# Fitting a minibinder to nucleoside 2-deoxyribosyltransferase

This site on nucleoside 2-deoxyribosyltransferase from Katanobacteria poses a problem of mixed chemistry: a binder must cover mostly hydrophobic helices while accommodating threonine hydroxyls and a charged arginine. The starting minibinder meets it with two helices. All structures and binding outcomes here are computed, not measured.

Target sequence: MKCYIGYKFSNIADKQDLKMKVLSLAEHIISTGNTTFVLGRDVQNWHSSPFPMLKTLPHVFINMFKCDCLISLVTDNSTSTGLLVENILATLLMKKRGFLVVNPVNKHIYNFLSDPEFTLIFNNDEELPKSTDILLDRLKNSL

Starting binder: NNSDDEGLTEEERENRRFLRGMLKMVELLIEKLLEAKKNAGGDEAEKAVEARLRAAREARSMFENALAQ

Predicted structure:
Amino acid sequence: MKCYIGYKFSNIADKQDLKMKVLSLAEHIISTGNTTFVLGRDVQNWHSSPFPMLKTLPHVFINMFKCDCLISLVTDNSTSTGLLVENILATLLMKKRGFLVVNPVNKHIYNFLSDPEFTLIFNNDEELPKSTDILLDRLKNSL
Amino acid sequence: NNSDDEGLTEEERENRRFLRGMLKMVELLIEKLLEAKKNAGGDEAEKAVEARLRAAREARSMFENALAQ
């Protein structure tokens, strides 16, 4: 599967930690015979400056269209317009969507976006690969 | 609703304006899909339009919920 990895990057206290988590997730997905798209890695070169949404939307649309699924990594309780738009666009394009949520983040600040069957909660970085494997299996079987 | 924007940062106001614009575009898409459903020339065409209509209505609900927060 080609997996679009969504995450919130703006207003994150430790952006380097988030970057490393996202890259580690991407590497793990690749190691299981899949491919990934990561906006920060593949388009923005991890620049922390706010990207105007109109400038990034074409990249989001084209890459979401090419992907088989969207995997959203939720690491804090704050909202993200970018992650919201990615989830809505994936819905419009009829793509499968899943969530990886770090505990104790309030399980879904986006409860209206998520399906419990495709939502995995993990406690630490060591659990993330296992939760990702479960999610990928569920996404593959739903296609 | 512009009056609900009081007390927001400029970035938050821009984001809400963008979301409202996208909601209007989805509402127009739903109207066009309803017209396409009426004019569908067979079961396959009708099924395809209904699948897209379900997706558009779900997206509308997501925008509405986001703007209600």

Each variant carries substitutions in the binder and is compared with the baseline, the best design so far.

## F18L, L19E and A66F

Q: Phe18 touches target Met53, Leu54 and Leu57; Leu19 touches target Thr81 and Leu84; Ala66 also meets Leu84. What is the effect of F18L, L19E and A66F?

A: Unfavourable: predicted binding suffers. Leu18 keeps only target Met53. Glu19 hydrogen-bonds to target Thr81, but binder Asn15 stops doing so. Such losses may outweigh Phe66's broader contact.

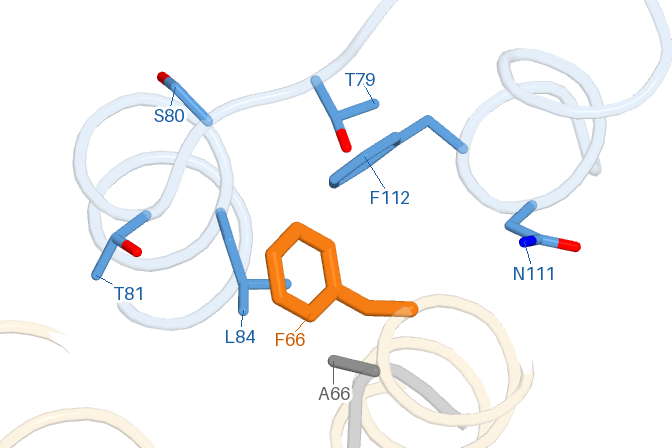
A66F near target Leu84 and Phe112, with the old side chain gray, the new orange and target residues blue. Only one of the repeated predictions is pictured each time, with dashes for its possible hydrogen bonds; some don't hold up in repeat predictions, and the text doesn't count them.

## M62V

Q: Met62, on helix 2, rests against target Ile88, Thr91, Phe112 and Leu113. How would M62V change engagement?

A: It greatly weakens predicted engagement, leaving no reliable binding arrangement. Short, branched valine probably lacks methionine's reach.

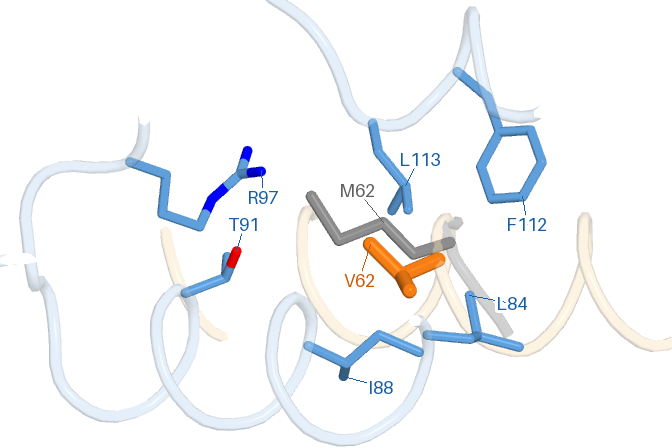
M62V overlaid on the baseline pose, near target Ile88 and Leu113.

## E58N, A59P and M62E

Q: Glu58 forms a salt bridge with target Arg97, Ala59 touches target Leu92, and Met62 covers a hydrophobic patch. After E58N, A59P and M62E, how well does the binder bind?

A: Probably far less well; the prediction cannot place it confidently. Proline in a helix, buried charge or salt-bridge loss could each contribute.

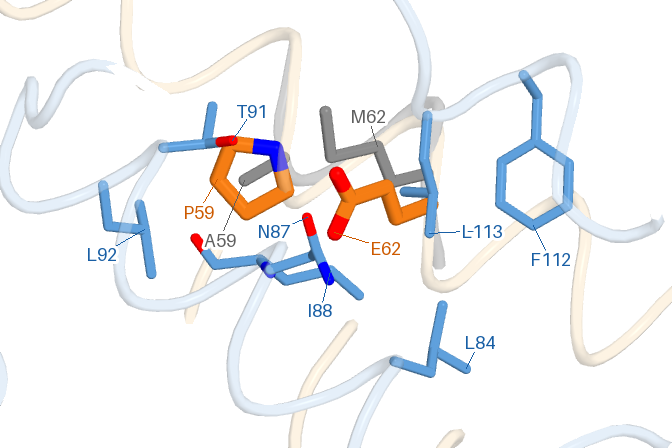
M62E and A59P overlaid on the baseline pose, near target Ile88 and Leu92.

## A66I

Q: Ala66, late in helix 2, touches target Leu84. A66I would impair recognition: true?

A: True, predicted recognition is severely impaired. Ile66 adds target Ile88 and Phe112, but binder Leu19 loses target Thr81 and Leu84. Packing on one helix may displace the other.

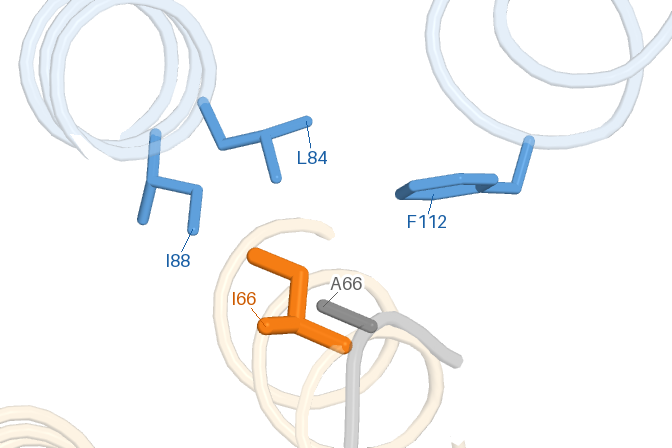
A66I beside target Leu84, Ile88 and Phe112.

## V26L, A55F and F63Y

Q: Val26 grazes target Leu92, Ala55 meets target Met94, and Phe63 meets target Ile88. Suppose V26L, A55F and F63Y are introduced. What happens?

A: Binding is expected to weaken sharply, and the pose becomes uncertain. All three add bulk, suggesting crowding, though none is tested alone.

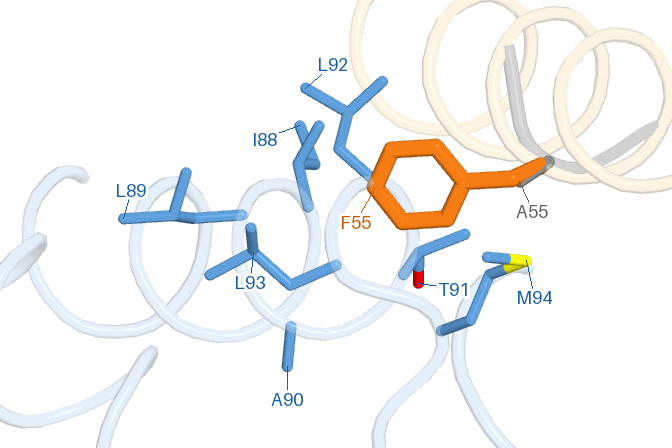
A55F overlaid on the baseline pose, near target Leu92 and Met94.

## N15D

Q: Asn15, on helix 1, touches and hydrogen-bonds to target Thr81. Should I prioritize N15D?

A: Yes; predicted binding rises, and this becomes the baseline. Asp15 makes the same contacts, but its charged carboxylate may accept a stronger hydrogen bond.

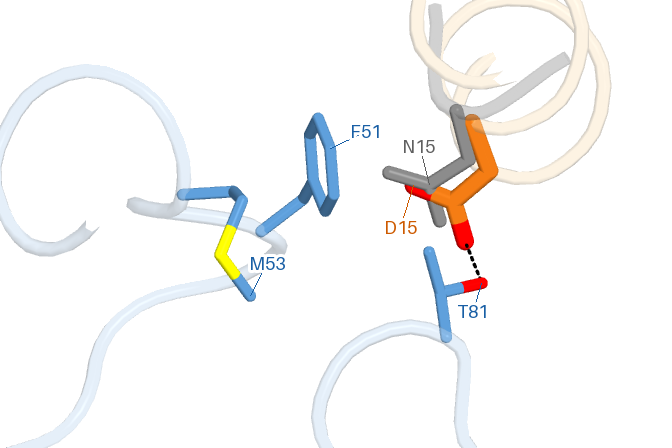
N15D near target Phe51, Met53 and Thr81.

## E11R, A59S and Q69N

Q: Glu11 brushes target Phe51, Ala59 meets target Leu92, and terminal Gln69 grazes target Phe112. What is the effect of E11R, A59S and Q69N?

A: Very unfavourable: modelled binding suffers badly. Arg11 brushes target Pro50, Asn69 has no lasting contact, and Ser59 hydrogen-bonds to target Leu92's backbone. That bond may not repay burying a hydroxyl, but the cause is not isolated.

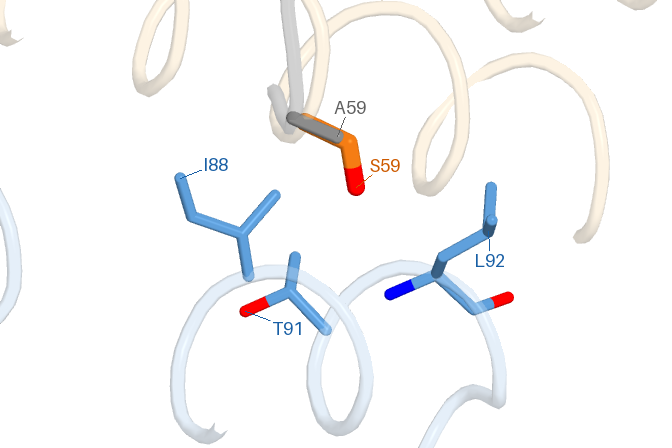
A59S beside target Ile88, Thr91 and Leu92.

## A66L

Q: Ala66 sets its methyl group against target Leu84. How would A66L change engagement?

A: Computed engagement weakens greatly, with no dependable pose. As with isoleucine, a branched aliphatic shape seems to fit poorly here.

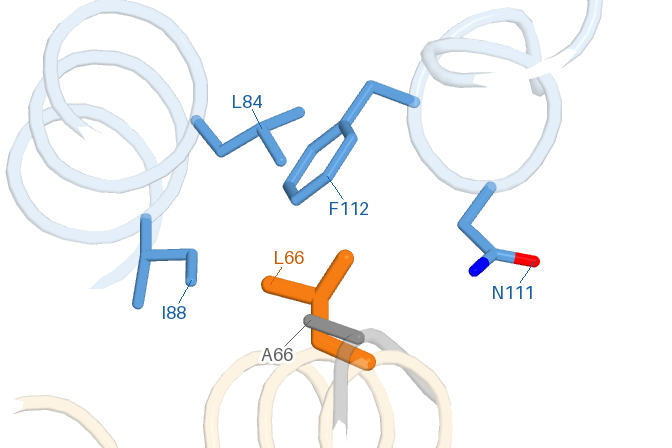
A66L near target Leu84, Ile88 and Phe112.

## L19W, M22L and A55P

Q: Leu19 contacts target Thr81 and Leu84, Met22 meets target Val85, and Ala55 meets target Met94. After L19W, M22L and A55P, how well does the binder bind?

A: Much less well, by prediction, and its placement is unresolved. Tryptophan might crowd the interface, or proline distort helix 2; their effects cannot be separated from leucine's.

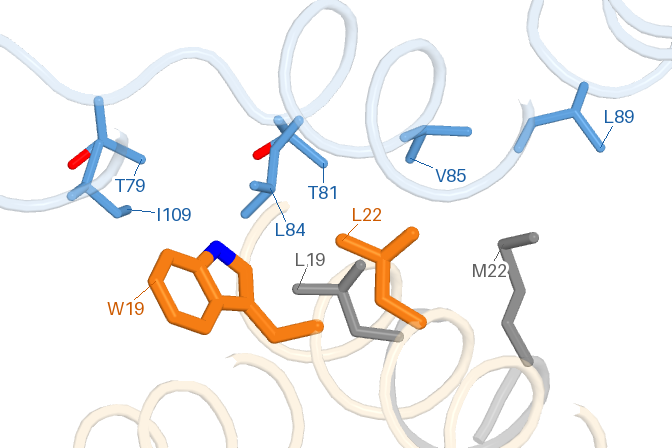
L19W and M22L near target Thr81, Leu84 and Val85.

## A66F

Q: Ala66 still lies against target Leu84. A66F alone would impair recognition: true?

A: Not true; predicted recognition stays about steady, and the baseline keeps alanine. Phe66 touches target Thr79 and Leu84, so its flat ring may find room that leucine and isoleucine cannot. This suggests the first variant's loss involves F18L or L19E, although the baselines differ.

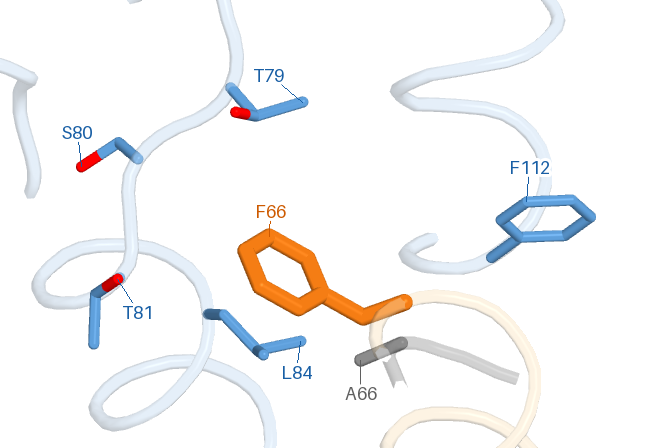
A66F near target Thr79 and Leu84.

## F18Q, A59V and M62R

Q: Phe18 contacts target Met53 and Leu57; Ala59, target Leu92; and Met62, target Ile88, Thr91 and Leu113. What happens if F18Q, A59V and M62R are introduced?

A: Predicted binding drops steeply, and no convincing complex emerges. Glutamine and arginine probably suit these oily surfaces poorly, while valine may add crowding.

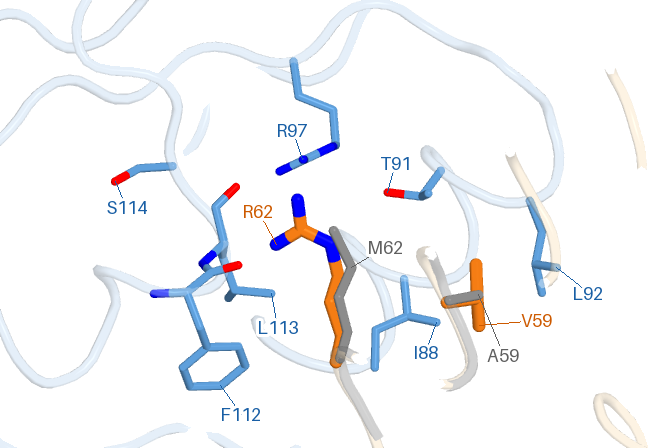
M62R and A59V overlaid on the baseline pose, near target Ile88, Leu92 and Arg97.

## D15W

Q: Asp15 hydrogen-bonds to target Thr81. Should I prioritize D15W?

A: No; expected binding falls sharply. Trp15 touches target Met53 and Thr81 without the hydrogen bond, while binder Phe18, Leu19 and Met22 each lose contact with part of the site. The large ring may lever helix 1 away.

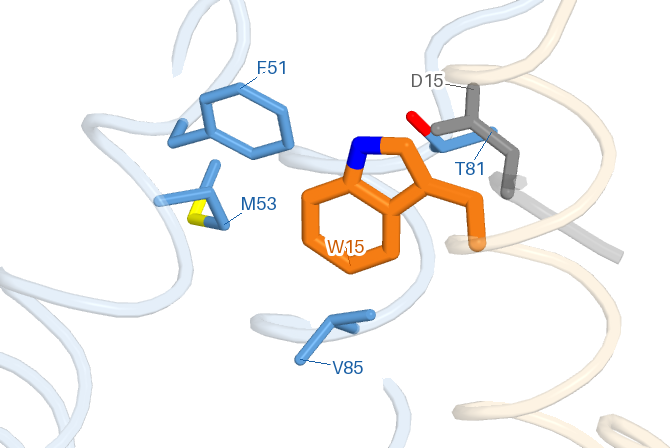
D15W near target Met53, Thr81 and Val85.

## S3P, E11Q and G41K

Q: Loop residues Ser3 and Gly41 make no lasting target contact, and Glu11 brushes target Phe51. What is the effect of S3P, E11Q and G41K?

A: Favourable: predicted binding improves, and all three join the baseline. Gln11 grazes target Pro50, Pro3 and Lys41 stay off the interface, and binder Val26 now settles against target Leu92. A subtle repositioning is plausible, but the contacts do not single out a responsible substitution.

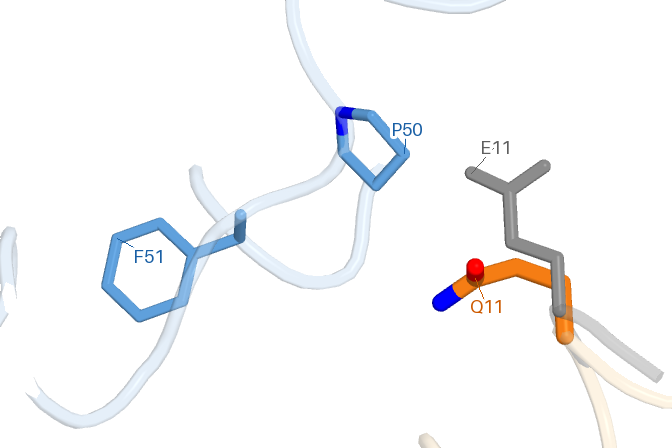
E11Q near target Pro50 and Phe51.

## E6V, R13K and A55K

Q: Glu6 and Arg13 lie outside the interface, while Ala55 touches target Met94. How would E6V, R13K and A55K change engagement?

A: They weaken modelled engagement. Lys55 reaches target Thr91 and Met94, but binder Val26 loses target Leu92. The longer side chain may nudge the binder aside, though the other substitutions could contribute.

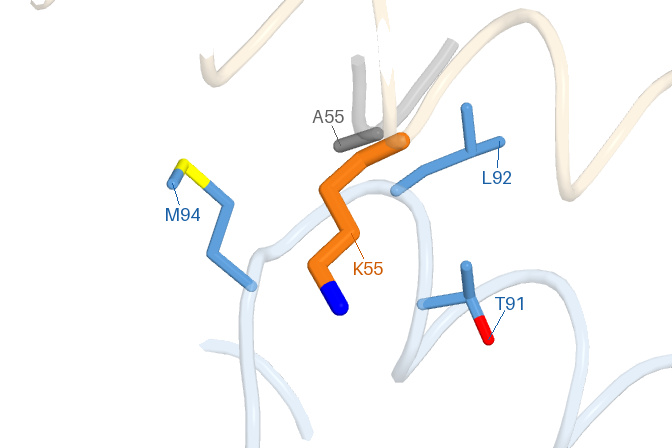
A55K beside target Thr91, Leu92 and Met94.

## E50R

Q: Glu50, on helix 2, has no persistent target contact. After E50R, how well does the binder bind?

A: It is expected to bind about as well, and the baseline stands. Arg50 also stays clear of the target, which probably explains why reversing the charge matters little.

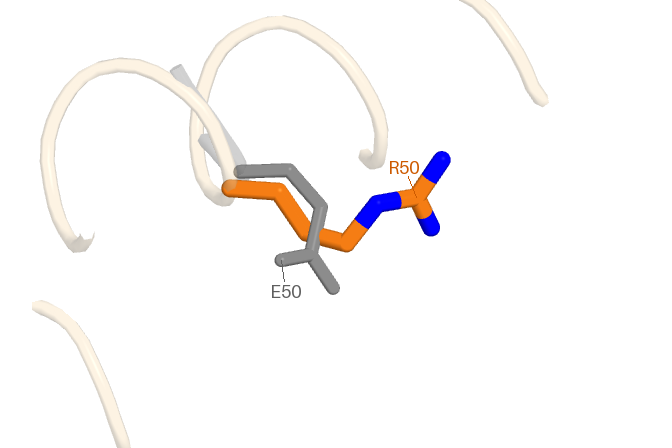
E50R, with no target residue close enough to draw.

## A59W

Q: Ala59 sits against target Leu92. A59W would impair recognition: true?

A: True; predicted recognition is greatly impaired, with no trustworthy pose. There is probably too little space for an indole ring.

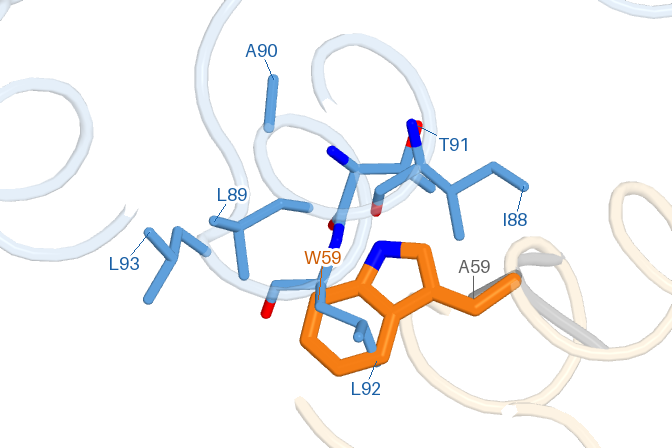
A59W overlaid on the baseline pose, near target Ile88 and Leu92.

## A59Q

Q: Suppose A59Q replaces the same alanine beside target Leu92. What happens?

A: Computed binding weakens markedly, and the binder's position is again uncertain. Glutamine is flexible, but probably too long and polar for this close hydrophobic contact.

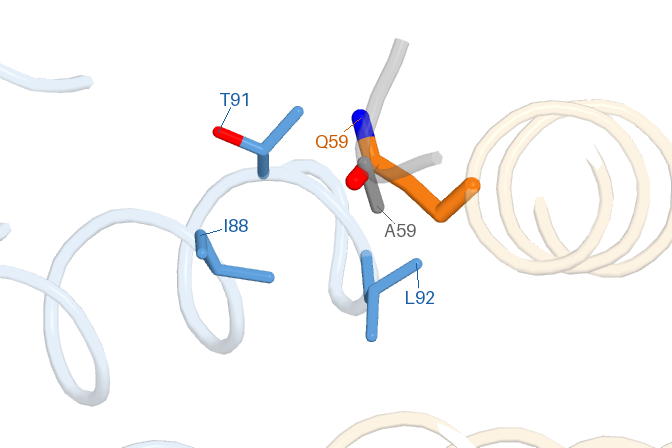
A59Q beside target Ile88, Thr91 and Leu92.

## The design in full

The best design carries N15D, S3P, E11Q and G41K. It is predicted to bind better than the start, with a confidently modelled interface.

Final binder: NNPDDEGLTEQEREDRRFLRGMLKMVELLIEKLLEAKKNAKGDEAEKAVEARLRAAREARSMFENALAQ

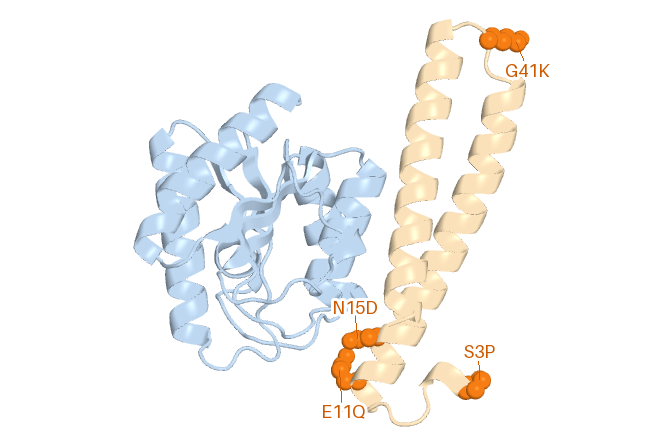
The final complex, with the target pale blue, the binder pale orange and side chains differing from the start as orange spheres.

## What this target wants

The predictions favor a close hydrophobic fit across both binder helices. On helix 1, Phe18 covers target Met53 and Leu57, while Leu19, Met22 and Val26 meet target Leu84, Val85 and Leu92, respectively. Beside them, position 15 does best with a small hydrogen-bond acceptor for target Thr81, aspartate ahead of asparagine.

On helix 2, long, flexible Met62 spans target Ile88, Thr91, Phe112 and Leu113, with Phe63 alongside. Alanine is favored at binder position 59, and more tentatively at 55, which changes only in combination. Position 66 accepts alanine or phenylalanine.

The predictions argue against valine at binder position 62, bulky side chains at 15 or 59, and leucine or isoleucine at 66. Combined substitutions also caution against proline within helix 2 and charge on the hydrophobic face. An added contact is worth little if it costs the packing elsewhere.